Client: How can an antibody grip a surface where positive charges and polar groups are mixed with hydrophobic side chains? My target is a helix-turn-helix transcriptional regulator from Paenibacillaceae.

Target: MEKVNIETNFERLAEKHRLTQREKEILSYWMRDYDYKHIGILLGISHHTVKVHISRINLKLQVNSKASLILKLISA

Starting Fv: VH: QVQLVQSGAEVKKPGSSVKVSCKASGGTFRDYDISWVRQAPGQGLEWMGGIITAIDKANYAQKFQGRVTITADESTSTAYMELSSLRSEDTAVYYCARADEDTLTLEFWGQGTLVTVSS VL: DIQMTQSPSSLSASVGDRVTITCRASQSVEELLNWYQQKPGKAPKLLIYAANMLQSGVPSRFSGSGSGTDFTLTISSLQPEDFATYYCQQFSLSSYTFGQGTKVEIK

Modelled complex:
């Protein structure tokens, strides 16, 4: 139940808040607790660029921490 | 592919305002970050500001804060830059540019709009 | 705002020369530093991103290095089409800042 809610909420919030395909990919790894370097390797971009993407995701989702982000995905 | 087409050249008097448009095609406009960069004759590139169109949030270089307004109209896929209180040193080519979705570099540039400020 | 300072402001060089251009940021920009080439009457063209990553379609004679505050663009063997002005540029969530440019001219 909680696992299904998180996945459903993820897609709904991604569409509502206009996440790009790249932002959705980064968010999915970020929520699984991959760090910047691993995400960068997996996506073929600099981990410094990943950090900027995560900041953009936080802006779009109107959160300012990973904890707030998790709470938003759970509480839909 | 991604294409940015800007409005035509303008001649303006000191003290007036100019509004330059930048129409985007190719891809989804709501996913575009649009930056505005100007270049005076014989001078370097100068970032003026930009907008995250998905959330309608603009940011400005300190030099232009208070004189520049950057907006976007999703229904027409068009971004705008308005510069007020024009002076002769504002004579420049004004470019819009879109950040690449992956690297966030300014990869896609409009053709530029010459704005001449003269009495 | 972060200030970006390029050196030199201009240089004269011959075809075949090794050219080095430097860029210094007023504070660390990590590796979020790009290099652009601009020819007269044209929009800038991306050469290098993330300090050292060569953009697709850019000749391998171009290379970038550095991190933090000090960065270098190198052209290993200058070609006739490389006479242009080069700009470094940092970016962040909220801003992009260009260096003042380096004009590379025929000696």
């Amino acid at each position: 139940m909680e696992k299904v809610n998180i996945e459903t909420n993820f897609e709904r919030l991604a569409e509502k808040h206009r996440l790009t395909q790249r932002e959705k990919e980064i968010l999915s790894y970020w929520m699984r607790d991959y760090d910047y370097k691993h995400i960068g390797i997996l996506l073929g971009i600099s981990h410094h660029t990943v950090k900027v993407h995560i900041s953009r995701i936080n802006l779009k989702l109107q959160v300012n921490s990973k904890a707030s982000l998790i709470l938003k995905l759970i509480s839909a | 592919q991604v294409q940015l087409v800007q409005s035509g050249a303008e001649v303006k008097k000191p003290g007036s305002s100019v509004k330059v448009s930048c129409k985007a095609s190719g891809g989804t406009f709501r996913d575009y970050d649009i930056s505005w960069v100007r270049q005076a004759p014989g001078q370097g590139l100068e970032w003026m500001g930009g907008i995250i169109t998905a959330i309608d949030k603009a940011n400005y270089a300190q030099k232009f804060q208070g004189r520049v307004t950057i907006t976007a109209d999703e229904s027409t896929s068009t971004a705008y830059m308005e510069l007020s209180s024009l002076r002769s040193e504002d004579t420049a080519v004004y470019y819009c540019a879109r950040a690449d979705e992956d690297t966030l570099t300014l990869e896609f540039w409009g053709q530029g709009t010459l704005v001449t400020v003269s009495s | 705002d972060i200030q970006m300072t390029q050196s030199p402001s201009s240089l004269s060089a011959s075809v075949g020369d090794r050219v080095t251009i430097t860029c210094r940021a007023s504070q660390s920009v990590e590796e979020l530093l790009n290099w652009y080439q601009q020819k007269p009457g044209k929009a800038p063209k991306l050469l290098i991103y993330a300090a050292n990553m060569l953009q697709s379609g850019v000749p391998s004679r171009f290379s970038g290095s550095g991190s933090g505050t000090d960065f270098t663009l190198t052209i290993s063997s200058l070609q006739p089409e490389d006479f242009a002005t080069y700009y470094c540029q940092q970016f962040s969530l909220s801003s992009y800042t260009f260096g003042q440019g380096t004009k590379v001219e025929i000696k």

Consultant: It has to compensate for the water it displaces. Every structure and outcome here is computed rather than measured. Numbering runs sequentially along each chain; binder residues carry VH or VL, and the rest are the target's.

Client: Does glutamine in place of VH Leu104 give better affinity than the starting sequence has?

Consultant: No, poorer predicted affinity. This CDR-H3 leucine rests against Val52, His53 and Arg56 on a target helix. Glutamine cannot be placed reliably, so lost hydrophobic packing is only a plausible explanation.

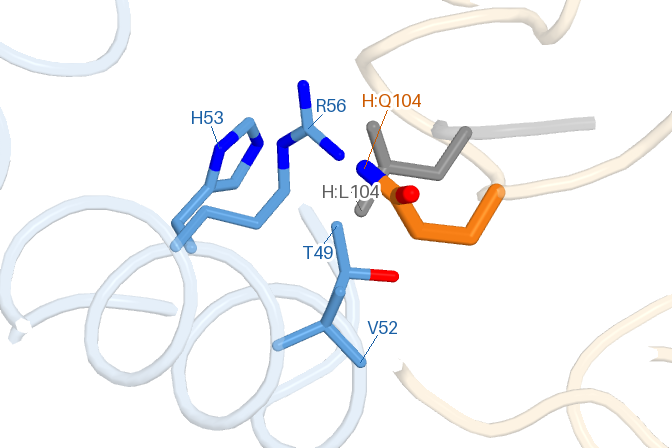
Glutamine (orange) in place of VH Leu104 (gray), with target Val52, His53 and Arg56 (blue). Only one of the repeated predictions is pictured each time, with dashes for its possible hydrogen bonds; only those that persist from model to model count as bonds in the text.

Client: Rank a mutant with tyrosine in place of VH Arg30 and methionine in place of VH Ile52 against the parent sequence.

Consultant: The mutant is predicted to be stronger, and both replacements carry forward. In CDR-H1, tyrosine gives up a salt bridge to Glu15 but still touches Arg18, without arginine's like charge. In CDR-H2, methionine packs against Arg56, Leu59 and Lys60, where isoleucine only grazes the first two. Either relieved repulsion or fuller packing could be responsible.

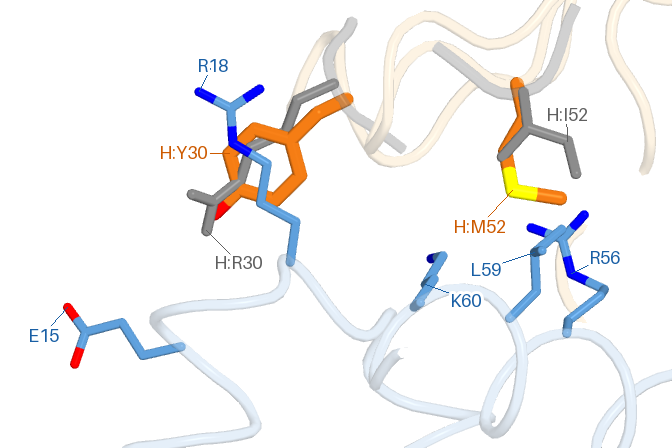
Tyrosine in place of VH Arg30 and methionine in place of VH Ile52, with Glu15, Arg18, Arg56, Leu59 and Lys60.

Client: Suppose we put isoleucine in place of VL Leu93. What happens to binding?

Consultant: Little change is expected, so leucine stays. Both isomers lie against Ser55, Arg56 and Leu59, suggesting that this CDR-L3 position tolerates either branching pattern.

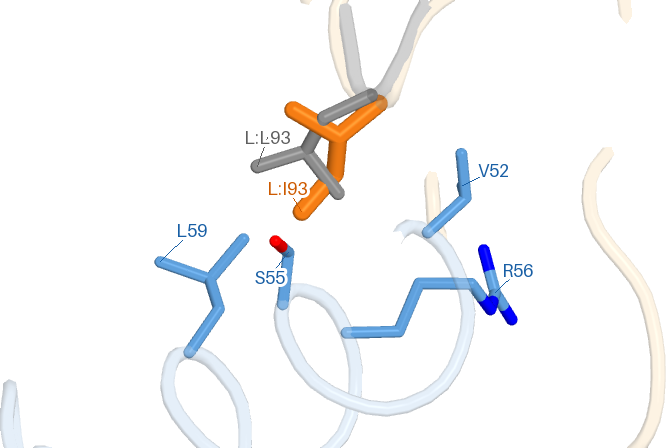
Isoleucine in place of VL Leu93, with Ser55, Arg56 and Leu59.

Client: How would you class tyrosine in place of VH Ala54: stronger, weaker or unchanged?

Consultant: A weaker binder, as modelled. Either residue touches Lys60, but VH Met52 loses its own contact with that lysine. The large ring may crowd CDR-H2.

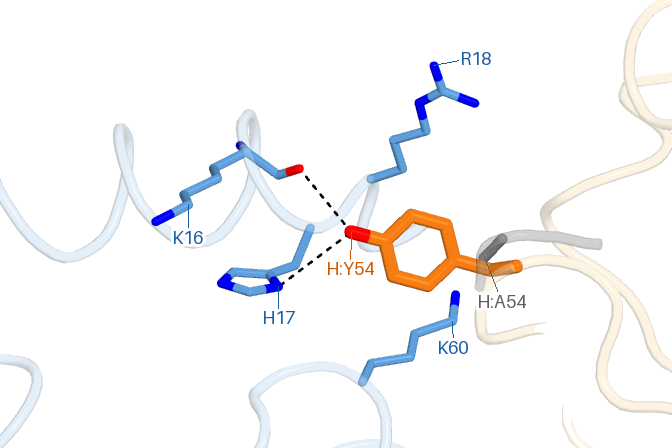
Tyrosine in place of VH Ala54, with Arg18 and Lys60.

Client: Does aspartate in place of VH Tyr30, with tyrosine in place of VH Thr103, weaken the interaction?

Consultant: Yes, it is predicted to weaken. Aspartate trades packing against Arg18 for a salt bridge, the new tyrosine reaches Ile45 where threonine only brushes Thr49, and VL Glu31 gains a hydrogen bond to Ser46. These apparent gains don't explain the result, and neither replacement can be blamed alone.

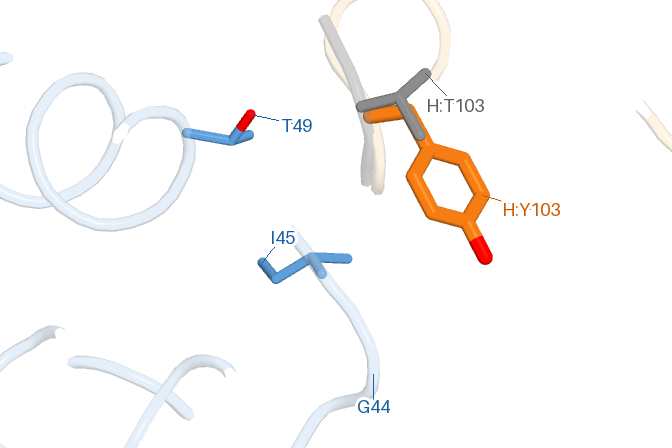
Tyrosine in place of VH Thr103, with Ile45 and Thr49.

Client: Does tyrosine in place of VL Phe91 improve on the parent sequence's affinity?

Consultant: No, computed affinity is about equal, and phenylalanine stays. This CDR-L3 ring exchanges packing against Val52 for a hydrogen bond to Thr49, perhaps an even trade.

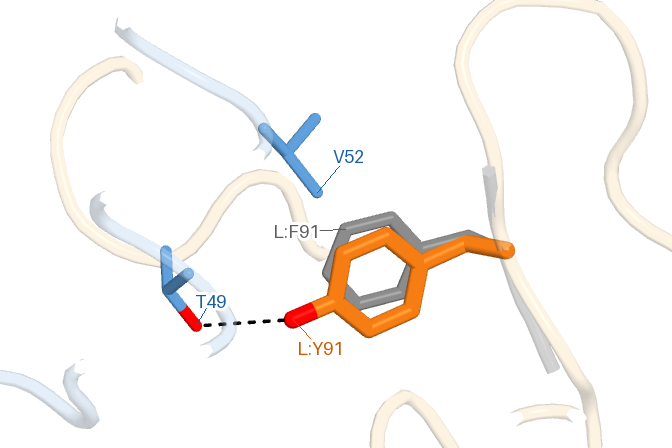
Tyrosine in place of VL Phe91, with Thr49 and Val52.

Client: Which binds more strongly, the parent sequence or histidine in place of VH Asp31?

Consultant: The mutant appears stronger in the prediction and becomes the parent sequence. Aspartate touches only Thr20. Histidine keeps that contact, leans on Leu19 and hydrogen-bonds to its backbone, which probably secures CDR-H1 against this target loop.

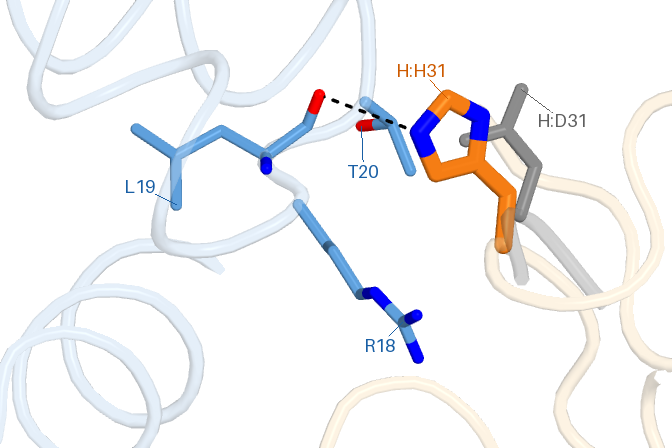
Histidine in place of VH Asp31, with Arg18, Leu19 and Thr20.

Client: What would happen with aspartate in place of VL Glu31?

Consultant: Binding is expected to improve, so this replacement is kept. Both acids sit against His48, but aspartate adds a hydrogen bond to Ser46. Its shorter side chain may position the carboxylate better from CDR-L1.

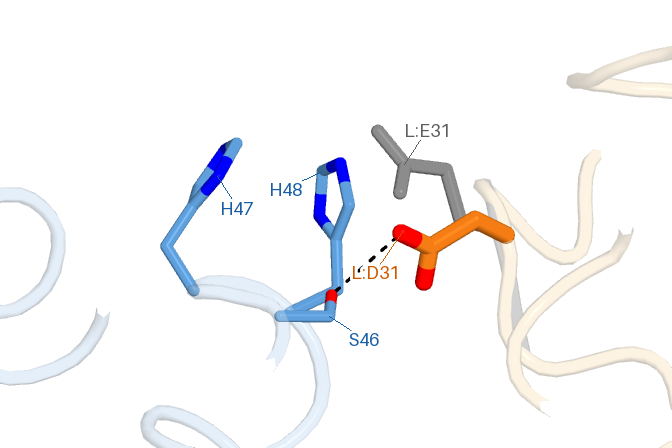
Aspartate in place of VL Glu31, with Ser46 and His48.

Client: Stronger, weaker or no change: tyrosine in place of VH Glu101, plus arginine in place of VL Met53?

Consultant: Weaker, by prediction. Tyrosine abandons glutamate's contact with Thr20, packs against and hydrogen-bonds to Arg56, and bonds through its backbone to His53. Arginine reaches Ile45 and the Gly44 backbone, where methionine has no stable contact. Meanwhile VH His31 loses its hold on Arg18 and Leu19, which may outweigh those gains.

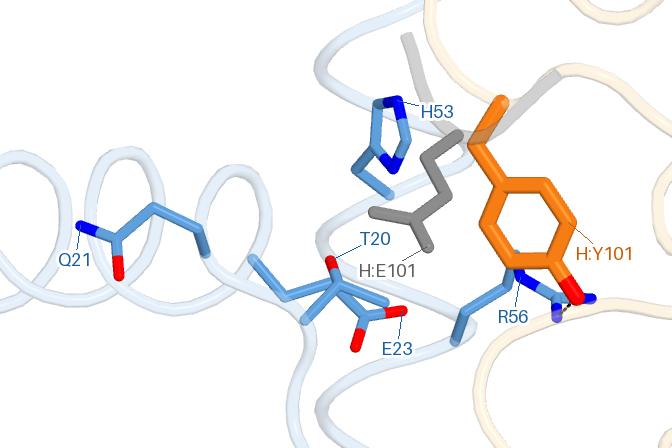
Tyrosine in place of VH Glu101, with Thr20, His53 and Arg56.

Client: Is the interaction weakened by isoleucine in place of VH Thr28, together with arginine in place of VL Met53?

Consultant: No, the modelled interaction is essentially unaffected, and neither is kept. VH position 28 makes no lasting contact either way. Arginine hydrogen-bonds to the Gly44 backbone and touches Ile45 and Ser46, while VH His31 loses contact with Arg18.

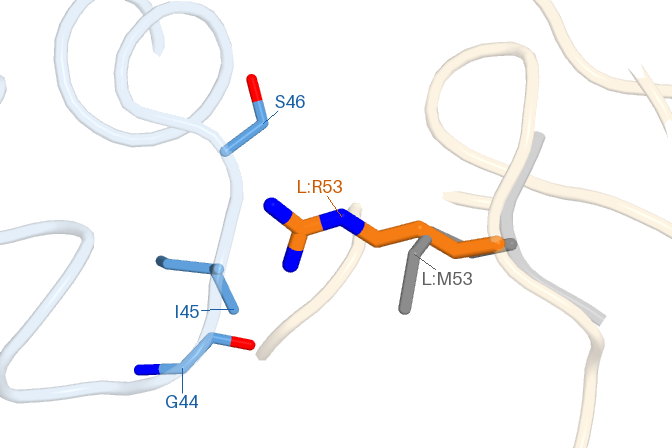
Arginine in place of VL Met53, with Gly44, Ile45 and Ser46.

Client: Does arginine in place of VL Met53 give better affinity by itself?

Consultant: No, about equal predicted affinity, so methionine stays in CDR-L2. The same contacts are gained and lost. This suggests that tyrosine at VH position 101 is the liability in the earlier pair.

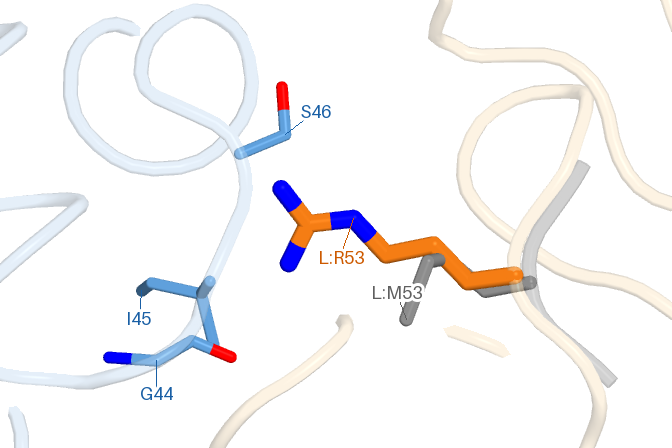
Arginine in place of VL Met53, with Gly44, Ile45 and Ser46.

Client: How does serine in place of VH His31, with glutamate in place of VL Asp31, rank against the parent sequence?

Consultant: The parent sequence is predicted to bind far more strongly. Serine only skims the Arg18 to Thr20 loop and lacks histidine's hydrogen bond, while glutamate keeps His48 but loses Ser46. The earlier comparison already disfavors glutamate; serine probably adds to the cost, though it isn't isolated.

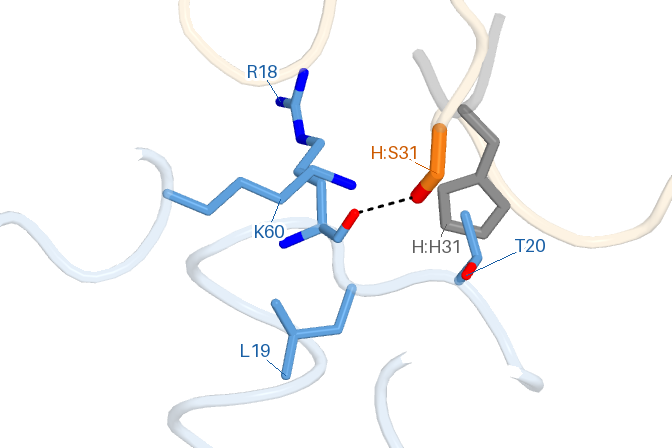
Serine in place of VH His31, with Arg18, Leu19 and Thr20.

Client: Suppose the current parent sequence takes glutamine in place of VH Leu104. What follows?

Consultant: Binding would probably weaken here too, the prediction says. Glutamine retains Arg56 but loses Val52 and His53, and VH His31 slips off Arg18. A polar amide seems a poor substitute for leucine on this patch.

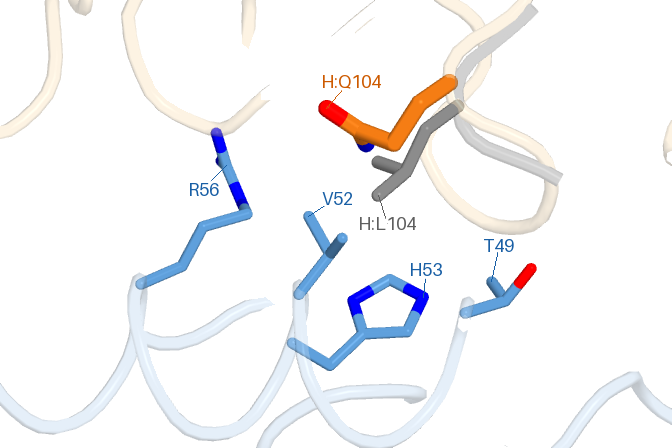
Glutamine in place of VH Leu104, with Val52, His53 and Arg56.

Client: Where does histidine in place of VL Glu30 fall: stronger, weaker or unchanged?

Consultant: Unchanged in computed binding, so glutamate stays. Histidine still rests against His48, but lacks the hydrogen bond to it and the salt bridge to Lys51. Those polar links may contribute little overall.

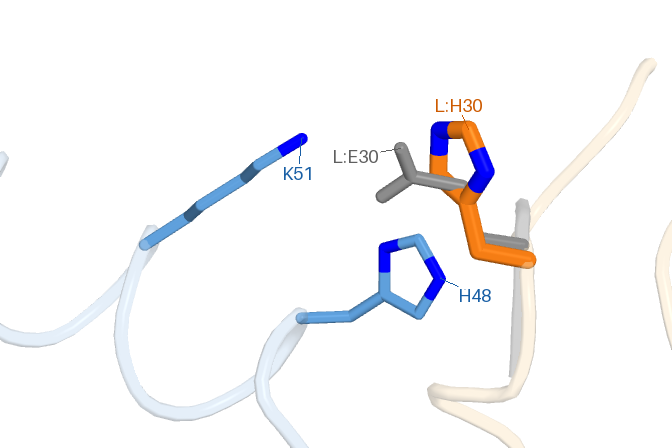
Histidine in place of VL Glu30, with His48 and Lys51.

Client: Does asparagine in place of VH Leu104, with glutamate in place of VL Leu93, weaken the interaction?

Consultant: Yes, the predicted weakening is large. Asparagine scarcely reaches Thr49 and Val52, and glutamate has no consistent contact, so both leucines' packing along the helix disappears. Nearby hydrogen bonds also rearrange. Lost hydrophobic contact is the likely cause, though each replacement's share is unknown.

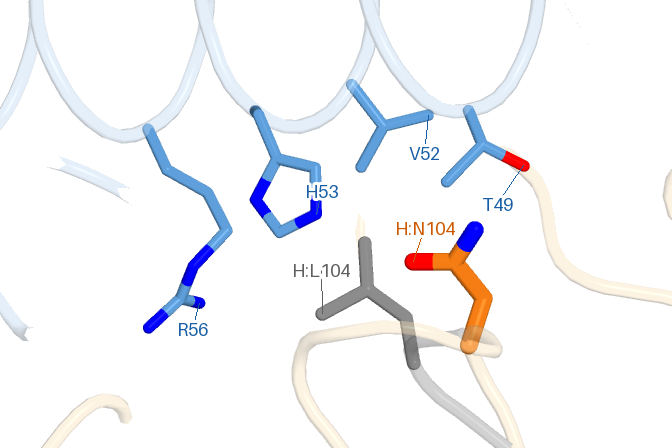
Asparagine in place of VH Leu104, with Thr49, Val52, His53 and Arg56.

Client: Does proline in place of VL Leu32 give better affinity?

Consultant: No, poorer modelled affinity, so leucine stays. Both touch His48, but with proline the hydrogen bonds from VL Glu30 to His48 and VL Asp31 to Ser46 disappear. Its constrained backbone may reshape CDR-L1.

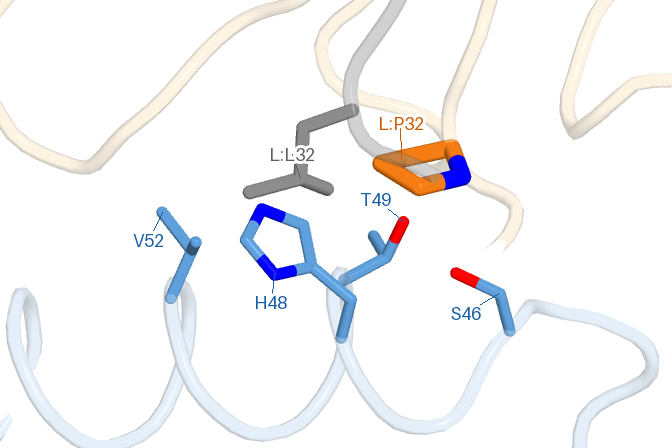
Proline in place of VL Leu32, with Ser46 and His48.

Client: Which design is best overall?

Consultant: The one carrying VH Tyr30, VH His31, VH Met52 and VL Asp31. It is predicted to bind far better than the start, with a confidently modelled interface.

Its sequence: VH: QVQLVQSGAEVKKPGSSVKVSCKASGGTFYHYDISWVRQAPGQGLEWMGGIMTAIDKANYAQKFQGRVTITADESTSTAYMELSSLRSEDTAVYYCARADEDTLTLEFWGQGTLVTVSS VL: DIQMTQSPSSLSASVGDRVTITCRASQSVEDLLNWYQQKPGKAPKLLIYAANMLQSGVPSRFSGSGSGTDFTLTISSLQPEDFATYYCQQFSLSSYTFGQGTKVEIK

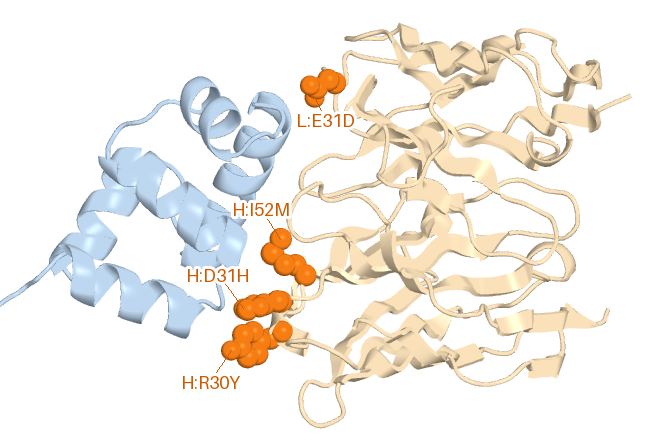
The final complex, with the target pale blue, the binder pale orange and the replaced side chains as orange spheres.

Client: What does this target want from a binder?

Consultant: The predictions favor hydrophobic side chains against the helix from Val52 to Leu59: leucine at VH 104, and leucine or isoleucine at VL 93. Around them, they favor well-placed hydrogen bonds, from VH His31 to the Leu19 backbone and from VL Asp31 to Ser46. VH Tyr30 and VH Met52 are supported as a pair. VH Asp33, VH Glu74 and VH Asp102 form salt bridges with target arginines, though no mutant tests them.

The predictions argue against polar amides at VH 104, tyrosine at VH 54 and probably VH 101, and proline at VL 32. They also suggest judging each new contact by what its neighbors lose.